# Side-chain swaps in a minibinder against MoaE

The target is molybdenum cofactor biosynthesis protein MoaE from the TACK group.

Target sequence: MIKPGIYPKNSTDLFKLTNEIQESIKEKDVGAMVTFLGISKENSTISNKKVKSVTIEAYKDEADKIIEKICLELKSKYSLNYISIIHLEGEFLPTEPIVAVIVAAGTRQQAFNALTEAIERYKKEPPIFKKENYTDGSSYWIS

Starting binder sequence: MIKVVIVVKGNRLFVWVDGKKIDLEKKISSSDDNAIFRLLLPDDIELPEELRKIIEVIEEQFS

Modelled complex:
């Protein structure tokens, strides 16, 4: 299975990859699996301009370390069978997936608690930067 | 296991259970991102109550 971290959009299909990861988890003590896919949208949350695309850039080495640390900590904290965070970098059109979080655990409470904390932490902790590119040709770095 | 798919699009939330769309119309706060949640859950759960709990958690994430 692929390691948690930053991957190029051009070589990564999150829909297929998350399905493959889910199918590869065969442990009999898994009682729930939960997957989150973050999807690019066409309306900006910080402007009234129409989004043409979103550019995602990361300091890959540091982002990978932080993402791996998040996954290891949550796996221990919630006693998970599996957790991964796979974040893409590149340019994204509306409707395209940007990030996936996959969790497998013995109970659904463990899985959801880990999923929600993973979502909060991947959005804040690693050095991942988002630029909105607008249909009028302007752009704005959000983070 | 029961398959649940939850789609968050804008301020709307849509639910499918084992491929069947559930007649649940739910508005949520505006979200930063659209999202898809795919859940594999035990067959023996009280699904209406569990869906309500799951949707509440998702609403907190997107509020």
């Amino acid at each position: 299975m692929i390691k948690p971290g930053i991957y190029p959009k051009n070589s990564t299909d999150l829909f297929k990859l998350t399905n493959e990861i889910q199918e590869s988890i065969k442990e009999k003590d898994v009682g729930a699996m939960v997957t989150f896919l973050g999807i690019s949208k066409e309306n900006s949350t910080i402007s009234n301009k129409k989004v043409k695309s979103v550019t995602i850039e990361a300091y890959k080495d540091e982002a990978d370390k932080i993402i791996e640390k998040i996954c290891l900590e949550l796996k221990s904290k919630y006693s998970l069978n599996y957790i991964s965070i796979i974040h893409l970098e590149g340019e994204f059109l509306p409707t395209e997936p940007i990030v996936a979080v996959i969790v497998a655990a013995g109970t659904r409470q463990q899985a959801f608690n880990a999923l929600t904390e993973a979502i909060e932490r991947y959005k804040k902790e690693p050095p991942i930067f988002k630029k909105e590119n607008y249909t009028d040709g302007s752009s704005y770095w959000i983070s | 296991m029961i398959k649940v798919v939850i789609v968050v699009k804008g301020n709307r939330l849509f639910v499918w259970v084992d491929g069947k769309k559930i007649d649940l119309e739910k508005k949520i706060s505006s979200s930063d991102d659209n999202a898809i949640f795919r859940l594999l859950l035990p067959d023996d759960i009280e699904l209406p109550e569990e869906l309500r709990k799951i949707i509440e958690v998702i609403e907190e994430q997107f509020s």

All structures and outcomes described here are computed rather than measured.

## N34M, F37Y and E50L

In the starting binder, the first parent, Asn34 and Phe37 lie on the third strand, Asn34 against target Ile39 and Lys41, and Phe37 against target Phe36 and Leu115. Helical Glu50 forms a salt bridge with target Arg108. With these swaps, the predicted complex seems far more loosely bound. No reliable pose emerges, although leucine clearly cannot supply the salt bridge.

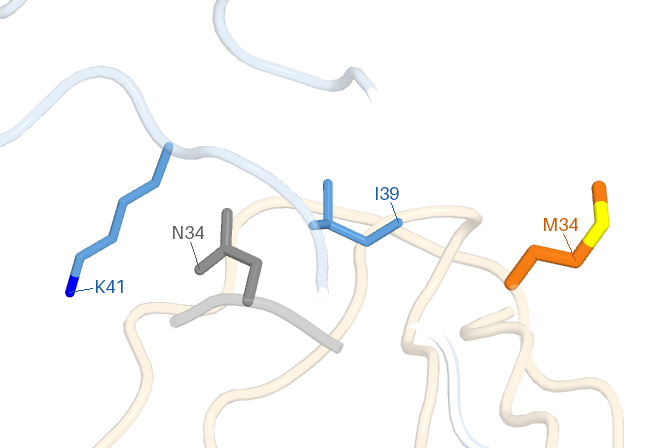
N34M on the parent's pose near target Ile39 and Lys41, with the old side chain gray, the new one orange and target residues blue. Each close-up shows one of several predicted models, with close polar atoms joined by dashes; the discussion ignores those that don't recur across predictions.

## F37R, L39K and P42Q

Binder Phe37 meets target Phe36 and Leu115, its strand neighbor Leu39 meets target Val34 and Phe112, and loop residue Pro42 grazes target Gly31. By the model's reckoning, this design binds far more weakly than the parent. The pose shifts, and none of the new residues keeps steady contact, probably because charges are costly to bury against a hydrophobic surface.

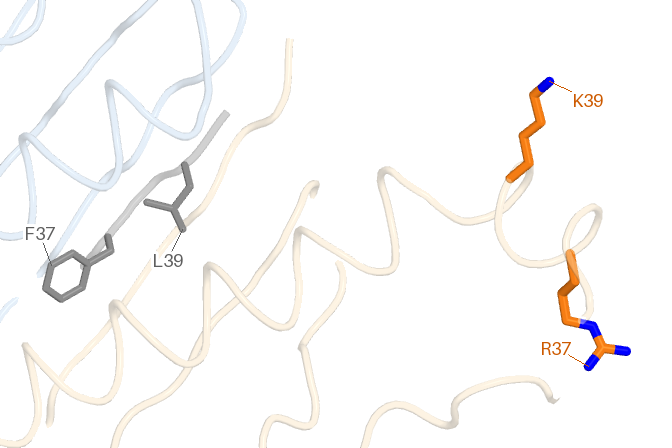
F37R and L39K, with the parent laid onto the new pose and no target residue close enough to draw.

## F37V, R38Y and E50Q

Between them, binder Phe37 and Glu50 engage target Phe36, Leu115 and Arg108, while Arg38 hydrogen-bonds to target Thr18 and pairs backbones with Thr35. The swaps greatly destabilize the modelled complex. Val37 only brushes the target, Tyr38 keeps the pairing but loses the Thr18 bond, and Gln50 offers just a hydrogen bond. Reduced packing and weaker electrostatics may both contribute.

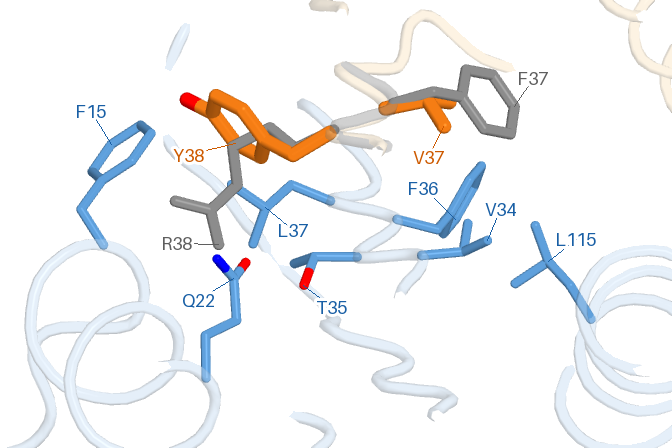
R38Y and F37V among target Phe15, Thr35, Phe36, Leu37 and Leu115.

## F37W, L40F and Q61M

Binder Phe37 rests on target Phe36 and Leu115, Leu40 on target Gln22 and Met33, and helical Gln61 on target Thr116. These swaps are a major setback for predicted binding. In an altered pose, Met61 reaches target Thr116, Ile119 and Glu120, but Trp37 and Phe40 make no lasting contact. The larger rings may not fit.

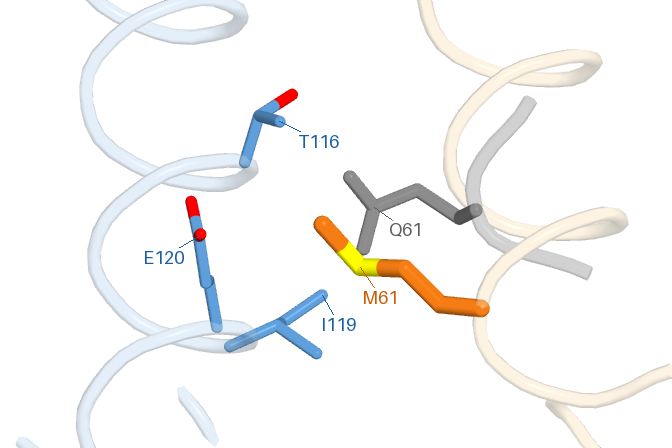
Q61M beside target Thr116, Ile119 and Glu120.

## I6V, N34D and L39F

Binder Ile6, on the first strand, has no steady target contact. Asn34 pairs with target Ile39 and touches Lys41, while Leu39 covers target Val34 and Phe112. According to the prediction, the swaps make the binder better at holding the target, and this design becomes the parent.

Asp34 and Phe39 keep the same partners. Elsewhere, binder Asp32 gains a salt bridge to target Lys123, Leu41 reaches target Phe112, and Gln61 hydrogen-bonds to target Thr116. A negative charge near the target's Lys41 and fuller hydrophobic packing are both plausible explanations.

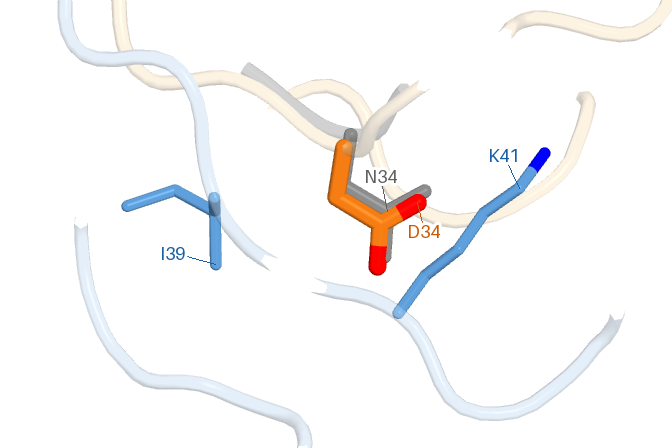
N34D beside target Ile39 and Lys41.

## D33A, A35N and I36V

Binder loop residue Asp33 forms a salt bridge with target Lys130. On the strand, Ala35 touches target Phe36, and Ile36 covers target Phe15, Leu37 and Ile39. With these swaps, the modelled complex seems much more loosely bound and has no dependable pose. Charge loss, added polarity and reduced packing could each be responsible.

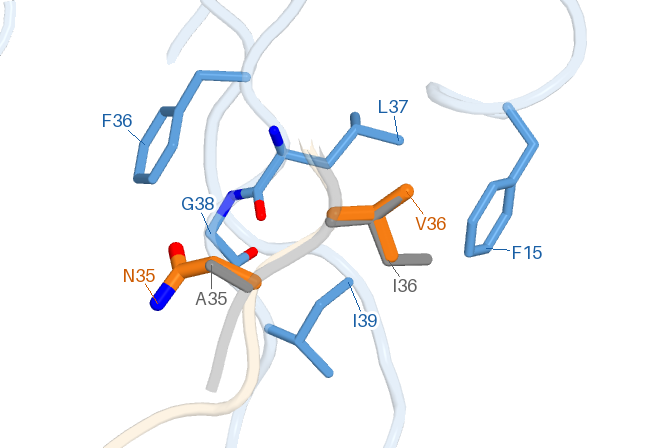
I36V and A35N on the parent's pose near target Phe15, Phe36, Leu37 and Ile39.

## D32S, R38K and I45V

Binder Asp32 bridges to target Lys123, Arg38 hydrogen-bonds to target Thr18 and Asn19, and loop residue Ile45 leans on target Arg108. The model rates this design about as good a binder as the parent, which stays. Ser32 makes a backbone hydrogen bond to target Lys41, Lys38 retains only its pairing with target Thr35, and Val45 keeps its contact. The lost polar bonds appear dispensable.

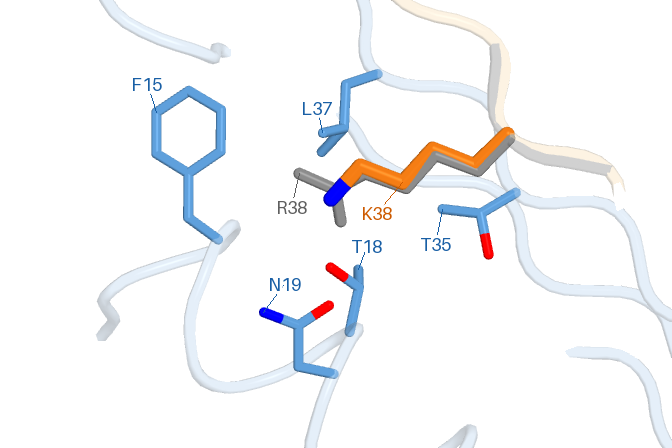
R38K near target Thr18, Asn19 and Thr35.

## A35M, F39V and L41I

Along the binder strand, Ala35 faces target Phe36, Phe39 faces target Val34 and Phe112, and Leu41 faces target Arg108 and Phe112. The swaps are predicted to destabilize the complex severely, leaving no trustworthy pose. All the new residues are hydrophobic, which suggests that size and shape also matter.

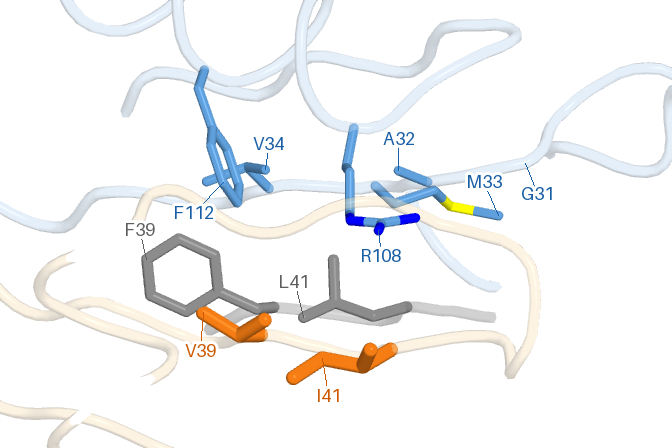
F39V and L41I on the parent's pose near target Val34, Arg108 and Phe112.

## M1E, K26P and F39L

Binder Met1 touches target Gly31, loop residue Lys26 has no regular partner, and Phe39 covers target Val34 and Phe112. Together the swaps are a large setback for computed binding, and the pose is uncertain. The starting design docks with Leu39, so the terminal charge or proline's backbone constraint is more suspect.

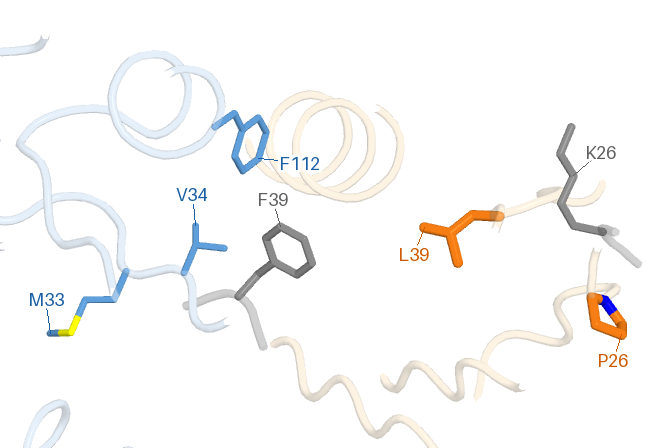
F39L and K26P on the parent's pose, with target Met33, Val34 and Phe112.

## S31N, D32S and R38K

Binder loop residue Ser31 grazes target Lys41 and Thr45, Asp32 engages target Lys123, and Arg38 bonds to target Thr18 and Asn19. The prediction has this design holding the target about as well as the parent, which is retained. Asn31 skims target Thr45, Ser32 bonds to target Lys41, and Lys38 reaches target Asn19. These positions seem tolerant of modest polar swaps.

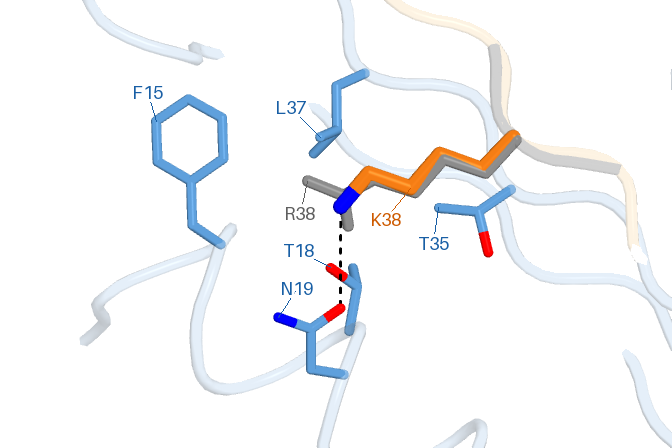
R38K with target Thr18, Asn19 and Thr35.

## D34Q, L40Q and Q61Y

Binder Asp34 and Leu40 pair with target Ile39 and Met33, respectively, and Gln61 contacts target Thr116 and Ile119. With these swaps, the predicted complex seems far looser. The binder moves: Gln34 lies by target Val30 and Gly31, Gln40 by target Leu37, and Tyr61 loses contact. The side chains apparently help set the strand's alignment.

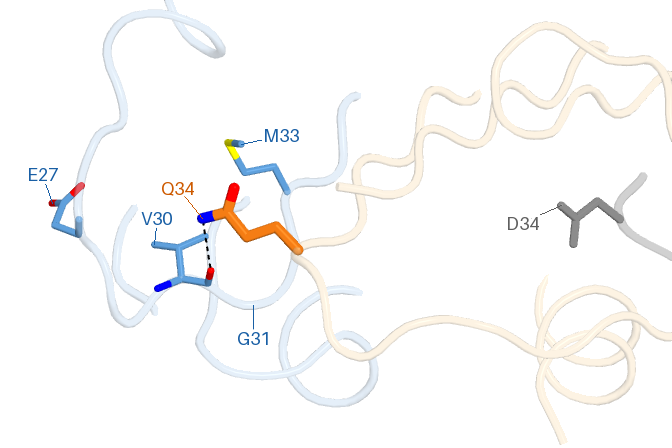
D34Q near target Val30 and Gly31, with the parent laid onto the new pose.

## D34N, I36T and F39M

Binder Asp34 meets target Ile39 and Lys41, Ile36 meets target Phe15, Leu37 and Ile39, and Phe39 meets target Val34 and Phe112. By the model's reckoning, this is a much weaker binder. Met39 keeps its partners, but Asn34 and Thr36 disengage, as does Leu41. Since the starting design accommodates Asn34, a polar threonine on a hydrophobic patch is a likelier cause.

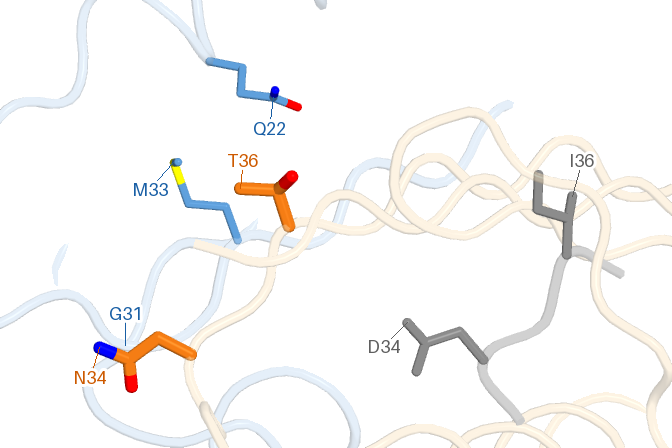
I36T and D34N with target Gln22, Gly31 and Met33, the parent laid onto the new pose.

## R12E, D34N and Q61I

Binder Arg12, on the second strand, makes no steady target contact. Asp34 sits by target Ile39 and Lys41, and Gln61 by target Thr116 and Ile119. The swaps destabilize the computed complex. In a different pose, Asn34 touches target Gly31, while Glu12 and Ile61 have no steady partners. The contacts do not explain the shift.

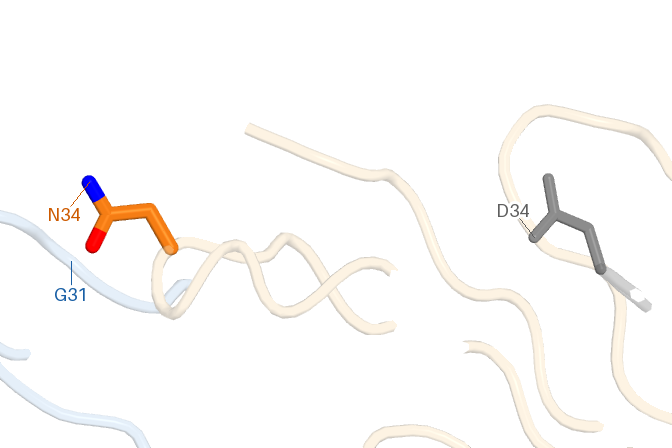
D34N near target Gly31, with the parent laid onto the new pose.

## R38Q, F39Q and I45R

Binder Arg38 bonds to target Thr18 and Asn19, Phe39 covers target Val34 and Phe112, and Ile45 touches target Arg108. These swaps set predicted binding far back, with no credible pose. Glutamine probably suits the hydrophobic patch poorly, and Arg45 may repel the target's arginine.

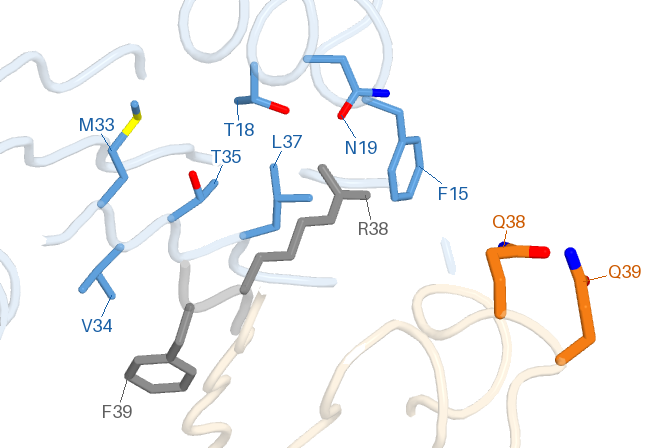
R38Q and F39Q on the parent's pose near target Thr18, Asn19, Val34 and Thr35.

## D34T, L41Y and P42S

Binder Asp34 contacts target Ile39 and Lys41, Leu41 contacts target Arg108 and Phe112, and Pro42 rests on target Gly31. According to the prediction, the swaps make the binder far worse at holding the target. Thr34 loses target Lys41, Tyr41 meets target Ala32 instead, and Ser42 only skims Gly31. Salt bridges from binder Asp32 and Asp33 also vanish, suggesting loosening at both strand ends.

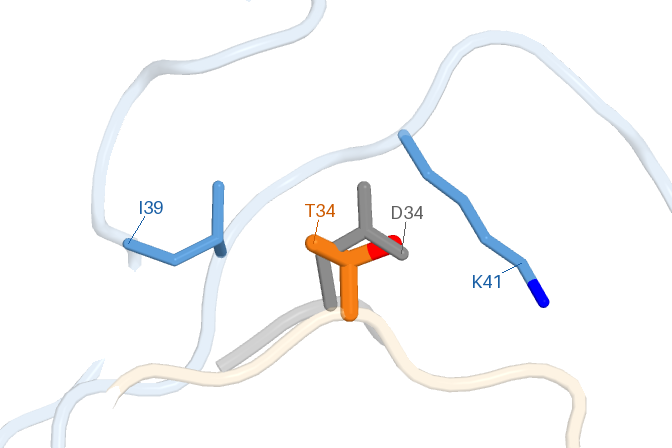
D34T beside target Ile39 and Lys41.

## R38K, V57L and Q61I

Binder Arg38 bonds to target Thr18 and Asn19. On the helix, Val57 touches target Phe112, and Gln61 contacts target Thr116 and Ile119. With these swaps, the modelled complex seems more tightly bound, and the design becomes the parent.

Lys38 keeps the bond to target Asn19, Leu57 stays on target Phe112, and Ile61 covers target Leu115, Thr116 and Ile119. Because R38K appears in earlier neutral designs, fuller packing between the helices is the likelier explanation. Ile61 also occurs in a weaker design, so any benefit depends on context.

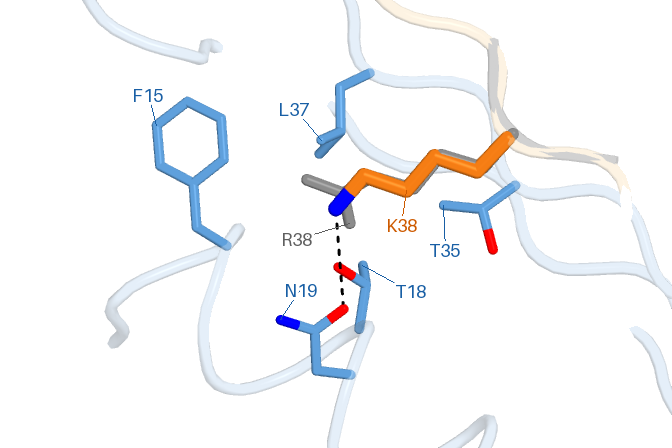
R38K alongside target Thr18, Asn19 and Thr35.

## D32S, I45V and L47V

Binder Asp32 now only grazes target Lys41, Thr45, Lys123 and Lys130. Ile45 touches target Arg108, and helical Leu47 has no steady partner. The model finds this design roughly as good a binder as the parent, which stands. Ser32 makes a backbone bond to target Lys41 and Val45 keeps its contact, while binder Lys53 approaches the like-charged target Arg108. These peripheral changes seem to matter little overall.

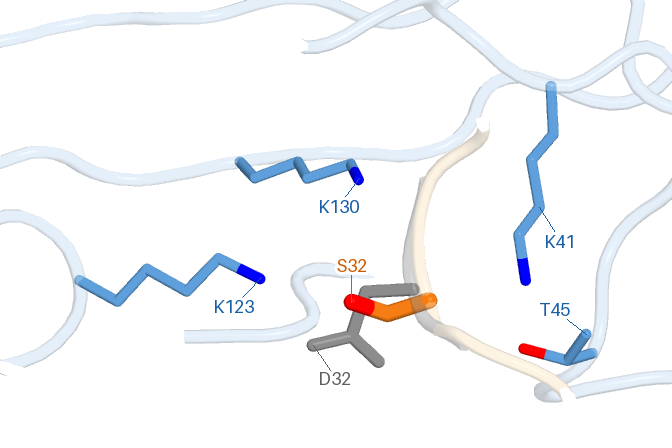
D32S near target Lys41, Thr45, Lys123 and Lys130.

## The resulting binder

The best design carries I6V, N34D, R38K, L39F, V57L and Q61I. It has a confidently modelled interface and is predicted to bind far better than the start.

Final binder sequence: MIKVVVVVKGNRLFVWVDGKKIDLEKKISSSDDDAIFKFLLPDDIELPEELRKIIELIEEIFS

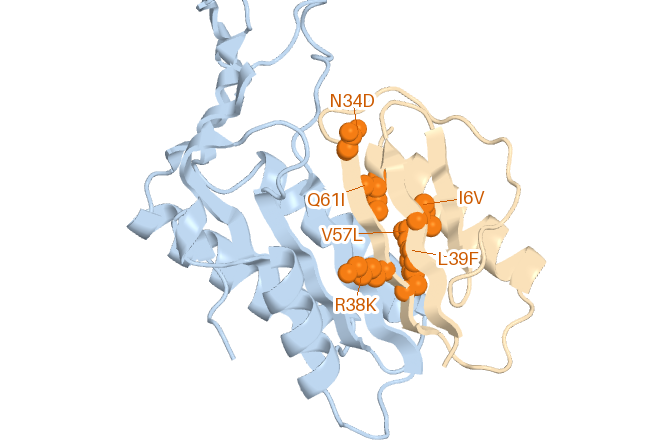
The final complex, with the target pale blue, the binder pale orange and the side chains that differ from the start as orange spheres.

## What the target wants from a binder

The predictions favor a strand whose positions 34, 36, 38 and 40 pair backbones with target Ile39, Leu37, Thr35 and Met33. Its side chains should be hydrophobic and closely fitted: small Ala35 and aromatic Phe37 against target Phe36, Ile36 against target Phe15, Leu40 against target Met33, and Phe39 and Leu41 against target Phe112. On the binder helix, aliphatic Ile54, Leu57 and Ile61 extend this packing over target Phe112, Leu115, Thr116 and Ile119.

At the edges, the favored design places Asp33, Asp34 and Glu50 near target Lys130, Lys41 and Arg108, respectively. Position 38 accepts arginine or lysine, and positions 31, 32 and 45 tolerate modest swaps.

The predictions argue against charged or polar residues at the strand's hydrophobic positions, large changes in size there, and removal of the acids at 33 and 50. Because swaps always come in groups, these preferences remain inferences about any single position.